# Minibinder variants against a DUF5648 protein

The target is a DUF5648 domain-containing protein from Actinomycetes.

Target sequence: MIRIRRSLVLAATLLMSAVTAAAAPSAHARGEHWHNLATWYHWGRQDNFSSVTADDDATARSSGYTWVRGKEAYILVQPTDTRVQKPLILFYNSARGDYMSTATREGIASALSAGYVRKNVQGYIWTYHAPGTVPLYQYWNARRQDNFAAASPEGIASARSAGYRRVRVEGYVTPGSAF

Starting binder: DEVAKSIAEFRKIADAGDVAFMVAFFIYLLYMMEKLRKDGSPEARRKLRELEKIFRAFKKAFKYRQR

The predicted pose of the binder on its target:
């Protein structure tokens, strides 16, 4: 309890100091707690791919995906409270050519039953509508056999205009516009 | 007001940054700024300008990874 209040004062003090002074090398390490969730698209596969980790990006590049937007959302690199934060997990189905990111029991069950293989944890998202967060929606297009995770106004509009159906809320993320 | 009260709370606690606290505070700042934007009154707009300064400083010290 006391440590939490002191941490609040220290964080505010550090912020005020950073406003008046040039950024120090140690200030760069603090930004590693959030990673952007980016959207890539593969024209041949008609697949939207949500990338977060460096390995995700490498996969997108080596597999012929084209970068679409870099600020679909921001998600946590590591959990800070596992009671209210859950892993976002990447799955892949080679027959469909579909990368799928999901964080719900329903989404995981759907992926496994449809023959997707779990690839990696991409990061962590909130289980509830925490203050300041926005929903990460799962969209589905049956003709394309594509799962498309979107949280930005642009991503949501893209899914709707391309005929995707919203199938669930995977969880809650920090809006890309905050960064 | 709420901004001044928050700063005073910051000054009462002298401890190393707690990542869990900093994450919770960041999303709370996002919430408060949105609440003030929706209010739209002259006082809310003044508070919002002050809070946006704090938020920008916090964001710089709490650098995020970009591509």
């Amino acid at each position: 309890m006391i440590r939490i209040r002191r941490s609040l004062v220290l964080a505010a003090t550090l912020l005020m100091s950073a406003v008046t002074a040039a950024a120090a090398p140690s200030a760069h390490a603090r930004g590693e707690h959030w990673h952007n969730l980016a959207t890539w698209y593969h024209w041949g596969r008609q697949d939207n791919f949500s990338s977060v980790t460096a390995d995700d990006d490498a996969t997108a590049r080596s597999s012929g995906y084209t970068w679409v937007r870099g600020k679909e959302a921001y998600i946590l690199v590591q959990p800070t409270d596992t009671r209210v934060q859950k892993p976002l997990i990447l799955f892949y189905n080679s027959a469909r050519g579909d990368y799928m990111s999901t964080a719900t029991r329903e989404g995981i069950a759907s992926a496994l039953s449809a023959g997707y293989v779990r690839k990696n944890v991409q990061g962590y998202i909130w289980t509830y509508h925490a203050p300041g967060t926005v929903p990460l929606y799962q969209y589905w297009n049956a003709r394309r056999q594509d799962n498309f995770a979107a949280a930005s106004p642009e991503g949501i509009a893209s899914a709707r205009s391309a005929g995707y159906r919203r199938v669930r809320v995977e969880g809650y993320v920090t809006p890309g516009s905050a960064f | 007001d709420e901004v001044a009260k928050s700063i005073a709370e910051f000054r009462k606690i002298a401890d190393a940054g707690d990542v869990a606290f900093m994450v919770a505070f960041f999303i709370y700042l996002l919430y408060m700024m949105e609440k003030l934007r929706k209010d739209g009154s002259p006082e809310a707009r003044r508070k919002l300008r002050e809070l946006e300064k704090i938020f920008r400083a916090f964001k710089k010290a709490f650098k995020y990874r970009q591509r």

All structures and outcomes here are computed predictions, not measurements.

## Round 1: E9W/Q66F

The binder's Glu9, in helix 1, has no steady target contact, while its tail residue Gln66 hydrogen-bonds to target Tyr74. Does E9W/Q66F strengthen binding?

No, predicted binding gets weaker, and the starting design remains the parent. The variant cannot be placed reliably. Phenylalanine cannot make glutamine's hydrogen bond, which may contribute.

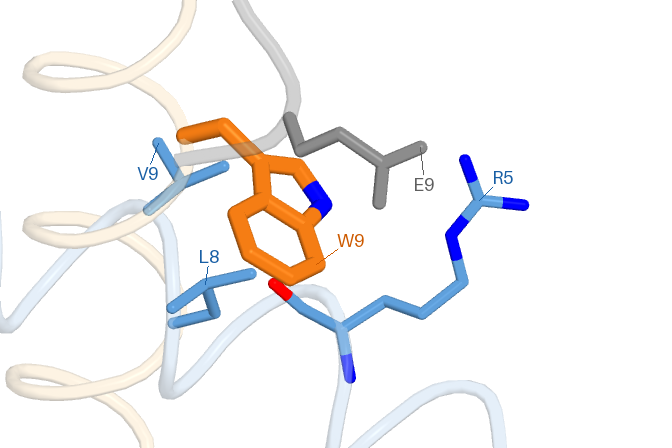
E9W overlaid on the parent's pose, with the old side chain gray, the new one orange and target Arg5, Leu8 and Val9 blue. In every panel, a dashed line is a polar contact in that particular model; the text counts only contacts that most of the models share.

## Round 2: Y31A/F55H

Binder Tyr31, in helix 2, rests against target Pro131, and binder Phe55, in helix 3, grazes target Ala178. Does Y31A/F55H improve binding, or is it a liability?

It greatly improves predicted binding, and the variant becomes the parent. Ala31 still meets the proline, and His55 hydrogen-bonds to target Ala178's backbone. The binder shifts, adding contacts with target His33 and Phe179. Reduced crowding, the new polar ring or both could be responsible.

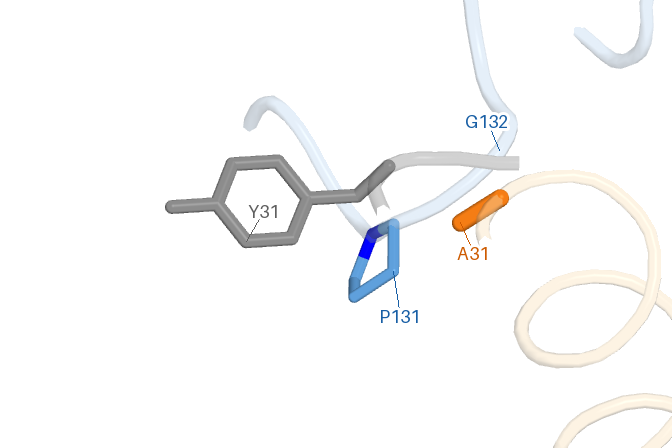
Y31A beside target Pro131 and Gly132.

## Round 3: L30Q/A31Y/A61H

Binder Leu30 and Ala31 touch target Ala178 and Pro131 respectively, and binder Ala61 brushes target His33. How does L30Q/A31Y/A61H affect complex formation?

Complex formation is predicted to be strongly disfavoured, so the parent stays. No dependable pose emerges. Restored bulk at position 31 is a plausible cause, given round 2, but the polar Gln30 or larger His61 could also matter.

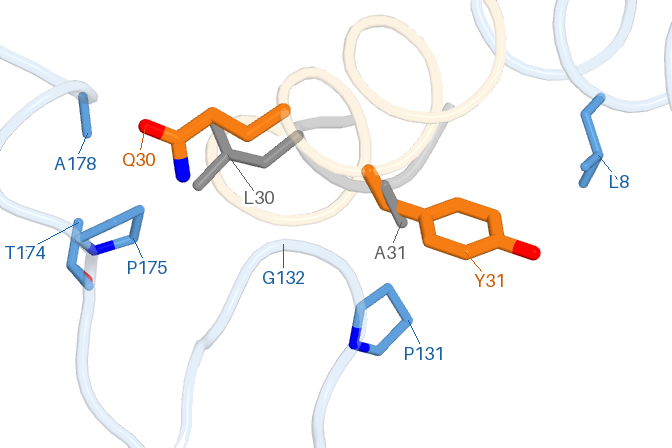
L30Q and A31Y with target Pro131, Pro175 and Ala178.

## Round 4: F25V/R65S

Binder Phe25, in helix 2, lies against target Ala12 and Leu15. In the binder's tail, Arg65 pairs backbones with target Trp34, touches target His35 and forms a salt bridge with target Asp57. What is the expected outcome of F25V/R65S?

Binding is expected to improve, and both mutations carry forward. In a shifted pose, Val25 keeps the target Leu15 contact. Ser65 loses the salt bridge but retains the pairing and adds hydrogen bonds with target His35, Asn36 and Tyr74. A small polar residue may let the tail settle closer to the target's strand.

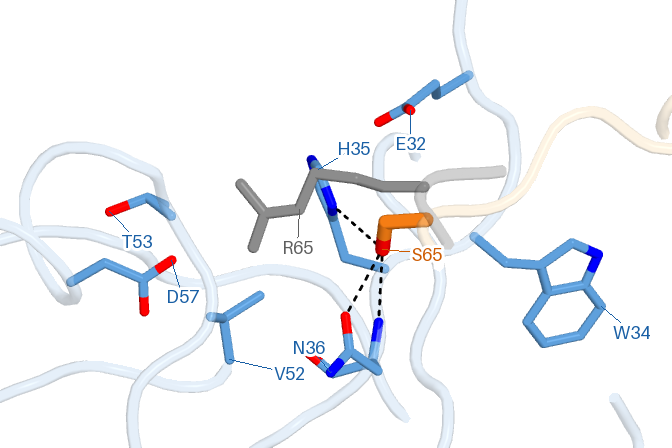
R65S with target Trp34, His35, Asn36 and Asp57.

## Round 5: L36N/F62S/Y64N

The binder's tail rings, Phe62 and Tyr64, together cover target His33, Trp34, Tyr74 and Phe179. Binder Leu36 has no lasting contact. Is there any benefit from L36N/F62S/Y64N?

None. It is a large predicted liability, with no trustworthy pose, and the parent stays. Small polar side chains probably cannot replace two rings on this aromatic surface.

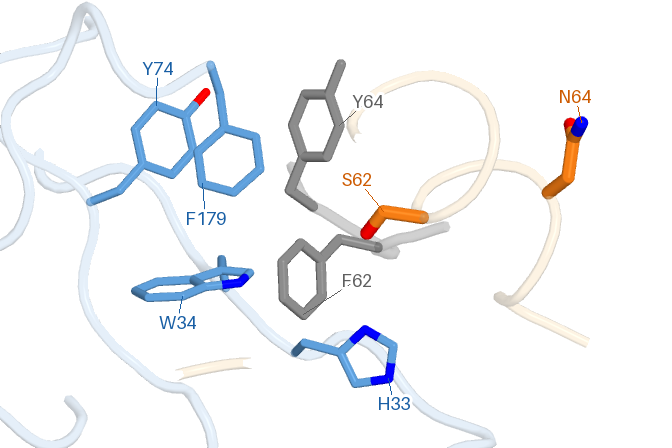
F62S and Y64N overlaid on the parent's pose, near target His33, Trp34, Tyr74 and Phe179.

## Round 6: I27R/R67L

Binder Ile27, in helix 2, sits against target Trp126. The binder's last residue, Arg67, hydrogen-bonds to target Asn36 and Val52 and forms a salt bridge with target Asp57. How does I27R/R67L alter the interaction?

The modelled interaction is greatly diminished, and the parent is kept. The pose is uncertain, but both swaps look mismatched: one puts charge on a nonpolar patch, and the other removes it from a polar site.

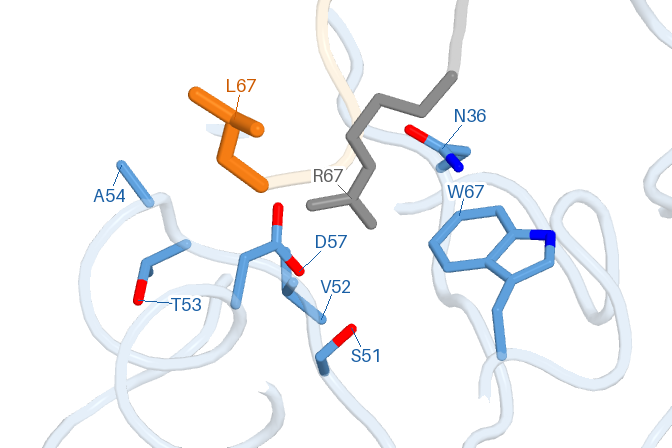
R67L overlaid on the parent's pose, near target Asn36, Val52 and Asp57.

## Round 7: V19T/F26W

In binder helix 2, Val19 touches target His33, and Phe26 meets target Trp34, Ala178 and Phe179. Does V19T/F26W strengthen binding?

No, predicted binding gets much weaker, so neither mutation is kept. Thr19 holds its contact, but Trp26 loses target Ala178. The binder moves, and its Val25, Phe62 and Ser65 also lose contacts. The larger ring may pry the interface apart, although threonine's polarity could contribute.

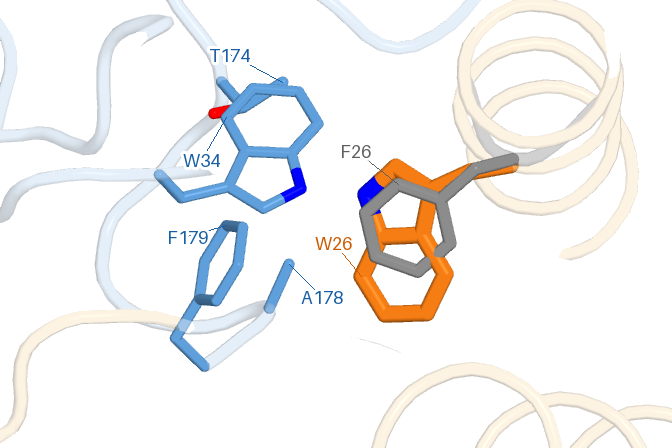
F26W among target Trp34, Ala178 and Phe179.

## Round 8: S6L/A16Y/R67N

In binder helix 1, Ser6 has no regular partner and Ala16 skims target Ser26. Binder Arg67 holds its salt bridge to target Asp57. Does S6L/A16Y/R67N improve binding, or is it a liability?

It is a predicted liability, and the parent stays. The pose shifts, and neither Leu6 nor Tyr16 engages steadily. Asn67 hydrogen-bonds to target Asp57, but a neutral amide may be a poor substitute for a charge pair.

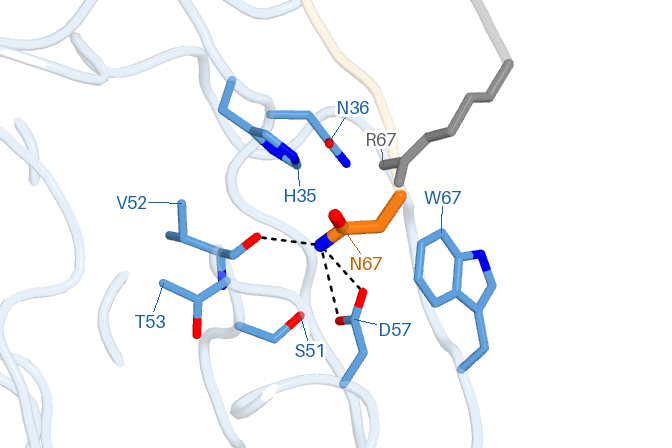
R67N near target Asn36, Asp57 and Trp67, with the parent overlaid on the new pose.

## Round 9: I27T/R67Q

Binder Ile27 leans on target Trp126, while binder Arg67 engages target Asn36, Val52 and Asp57. What does I27T/R67Q do to complex formation?

It is predicted to be disfavoured, leaving the parent in place. In the altered pose, Thr27 touches target Gly132 instead, and Gln67 merely rests on target Trp67. Lost nonpolar packing and lost polar bonds are both likely costs.

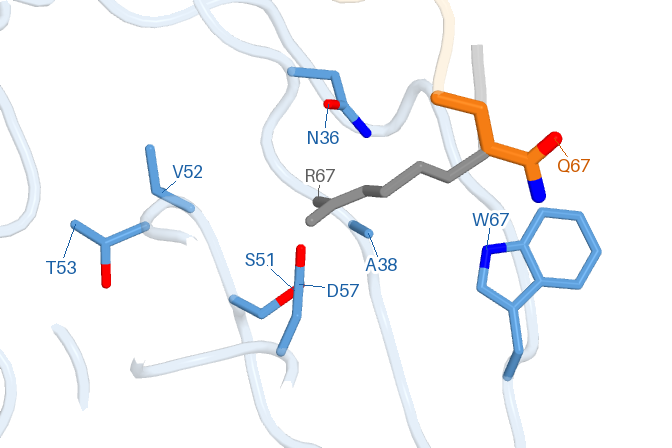
R67Q with target Asn36, Val52, Asp57 and Trp67.

## Round 10: E43N/A61S/F62L

In binder helix 3, Glu43 lacks a steady contact and Ala61 just reaches target His33. Binder Phe62 contacts target His33, Trp34 and Phe179. What outcome is expected from E43N/A61S/F62L?

Improved binding is predicted, making this the parent. Leu62 retains target Trp34 and Phe179, Asn43 grazes target Met1, and Ser61 has no stable partner. The pose shifts, bringing binder Leu30 onto target Pro175 while other contacts disappear. These changes do not clearly explain the gain.

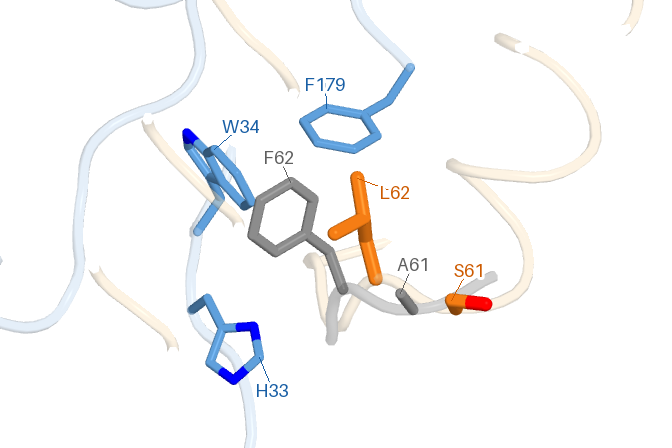
F62L and A61S beside target His33, Trp34 and Phe179.

## Round 11: F58Y/L62F

Binder Phe58, in helix 3, has no consistent contact in this parent, and binder Leu62 touches target Trp34 and Phe179. Does F58Y/L62F bring any benefit?

Yes, a predicted benefit, and both mutations carry forward. Tyr58 stays unengaged, while Phe62 regains target His33. The neighbouring tail adds contacts with target Arg30, Trp34 and Tyr74, though a few others lapse. A ring may suit this aromatic patch better, in which case round 10 may have gained through its other mutations.

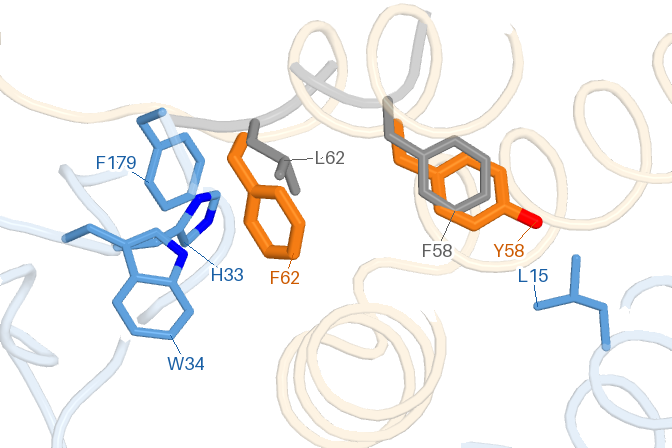
L62F and F58Y with target Leu15, His33, Trp34 and Phe179.

## Round 12: M32L/Y64K

Binder Met32, in helix 2, makes no steady contact, whereas binder Tyr64 nestles against target Trp34, Tyr74 and Phe179. How does M32L/Y64K change the interaction?

The computed interaction is sharply diminished, with no reliable pose, and the parent stays. A flexible, charged lysine probably cannot reproduce tyrosine's flat packing surface.

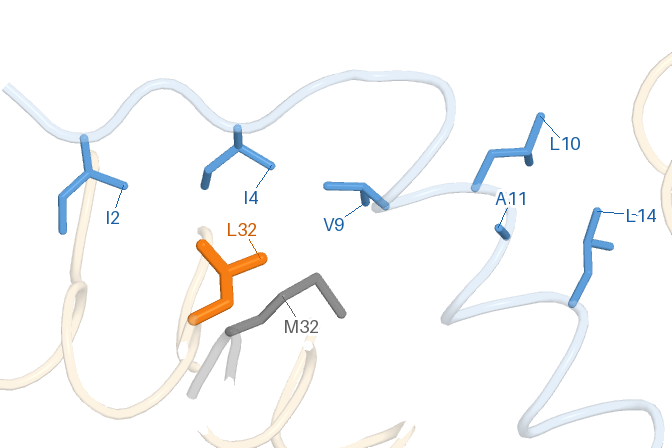
M32L with target Ile4, Leu10 and Leu14.

## Round 13: F21M/K47Y/K63Q

Binder Phe21 touches target Ala18, and binder Lys47 has no settled partner. The tail's Lys63 hydrogen-bonds to target Arg30's backbone, lies against target Glu32 and pairs backbones with target His33 and Trp34. Does F21M/K47Y/K63Q strengthen binding?

No, modelled binding weakens, so the parent is retained. As the pose shifts, Met21 meets target Val19 and Ala22, while Tyr47 stays unengaged. Gln63 keeps the backbone pairing but loses target Arg30 and Glu32, suggesting that lysine's reach or charge helps.

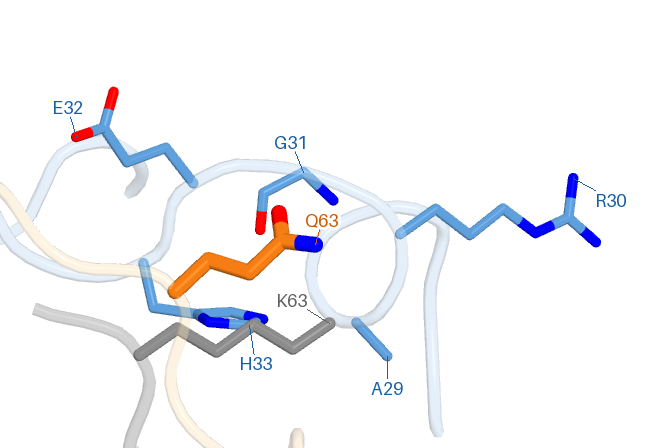
K63Q beside target Arg30, Glu32 and His33.

## Round 14: V23D/Y64K

Binder Val23, in helix 2, fits among target Trp34, Leu76, Thr80 and Trp126. Binder Tyr64 lies against target Trp34, Tyr74 and Phe179. Is V23D/Y64K an improvement or a liability?

It is a severe predicted liability and is dropped. No convincing pose forms. Burying aspartate in a largely nonpolar pocket should be costly, but Y64K also appears in round 12's large loss, so V23D's share is unknown.

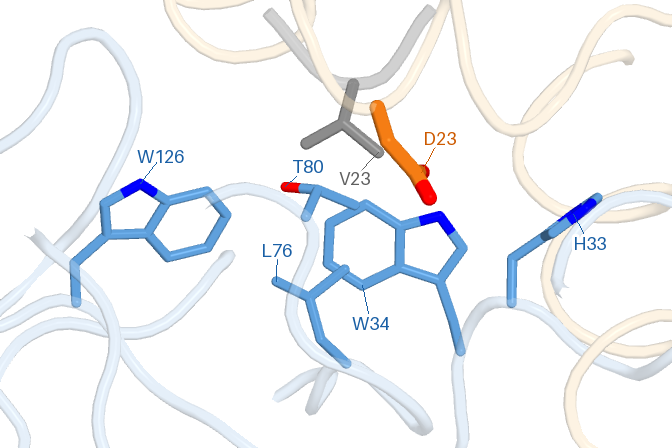
V23D overlaid on the parent's pose, among target Trp34, Leu76, Thr80 and Trp126.

## Round 15: K47E/Y58M

Neither Lys47 nor Tyr58, both in binder helix 3, contacts the target consistently. How does K47E/Y58M affect complex formation?

It is predicted to leave complex formation about the same, and the parent stays. Glu47 touches target Ile4, while Met58 finds no steady partner. These peripheral positions appear tolerant.

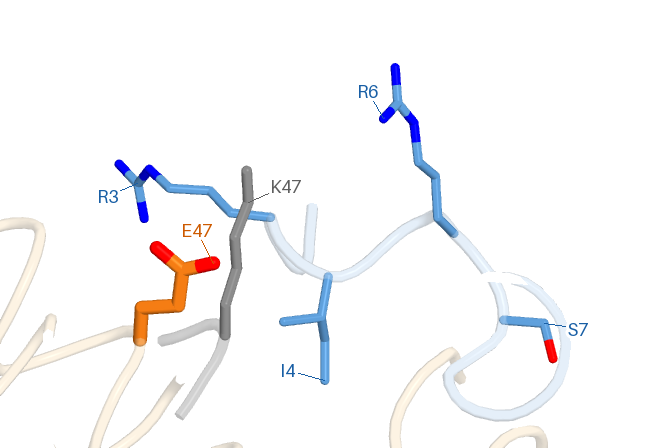
K47E near target Arg3, Ile4 and Arg6.

## What the predictions favour

The best design comes from round 11 and ranks far above the start. It carries F25V/Y31A/E43N/F55H/F58Y/A61S/R65S.

Final binder: DEVAKSIAEFRKIADAGDVAFMVAVFIYLLAMMEKLRKDGSPNARRKLRELEKIHRAYKKSFKYSQR

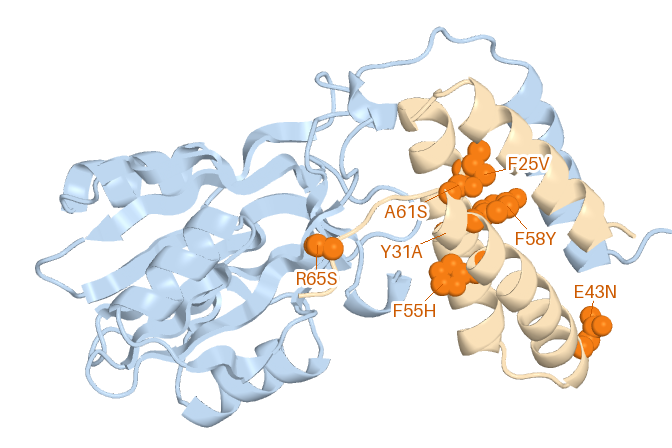
The final complex, with the target pale blue, the binder pale orange and side chains that differ from the start as orange spheres.

Because mutations come in groups, preferences at single positions are inferences. On binder helix 2, the predictions favour a nonpolar face of Val19, Val23, Phe26, Ile27 and Leu30 against target His33, Trp34, Trp126 and Ala178, with compact residues at binder positions 25 and 31. In helix 3, they favour hydrogen-bonding side chains, His55 and Lys59, that reach the backbone of the target's last residues.

The favoured tail pairs its backbone with target His33 and Trp34. It offers aromatic rings at 62 and 64 (leucine is tolerated at 62), lysine at 63, a small polar residue at 65 and arginine at 67 for target Asp57.

The predictions argue against charge or polarity on the binder's nonpolar face, extra bulk at 26 or 31, small polar or charged replacements for the tail's rings, and loss of the positive side chain at 67.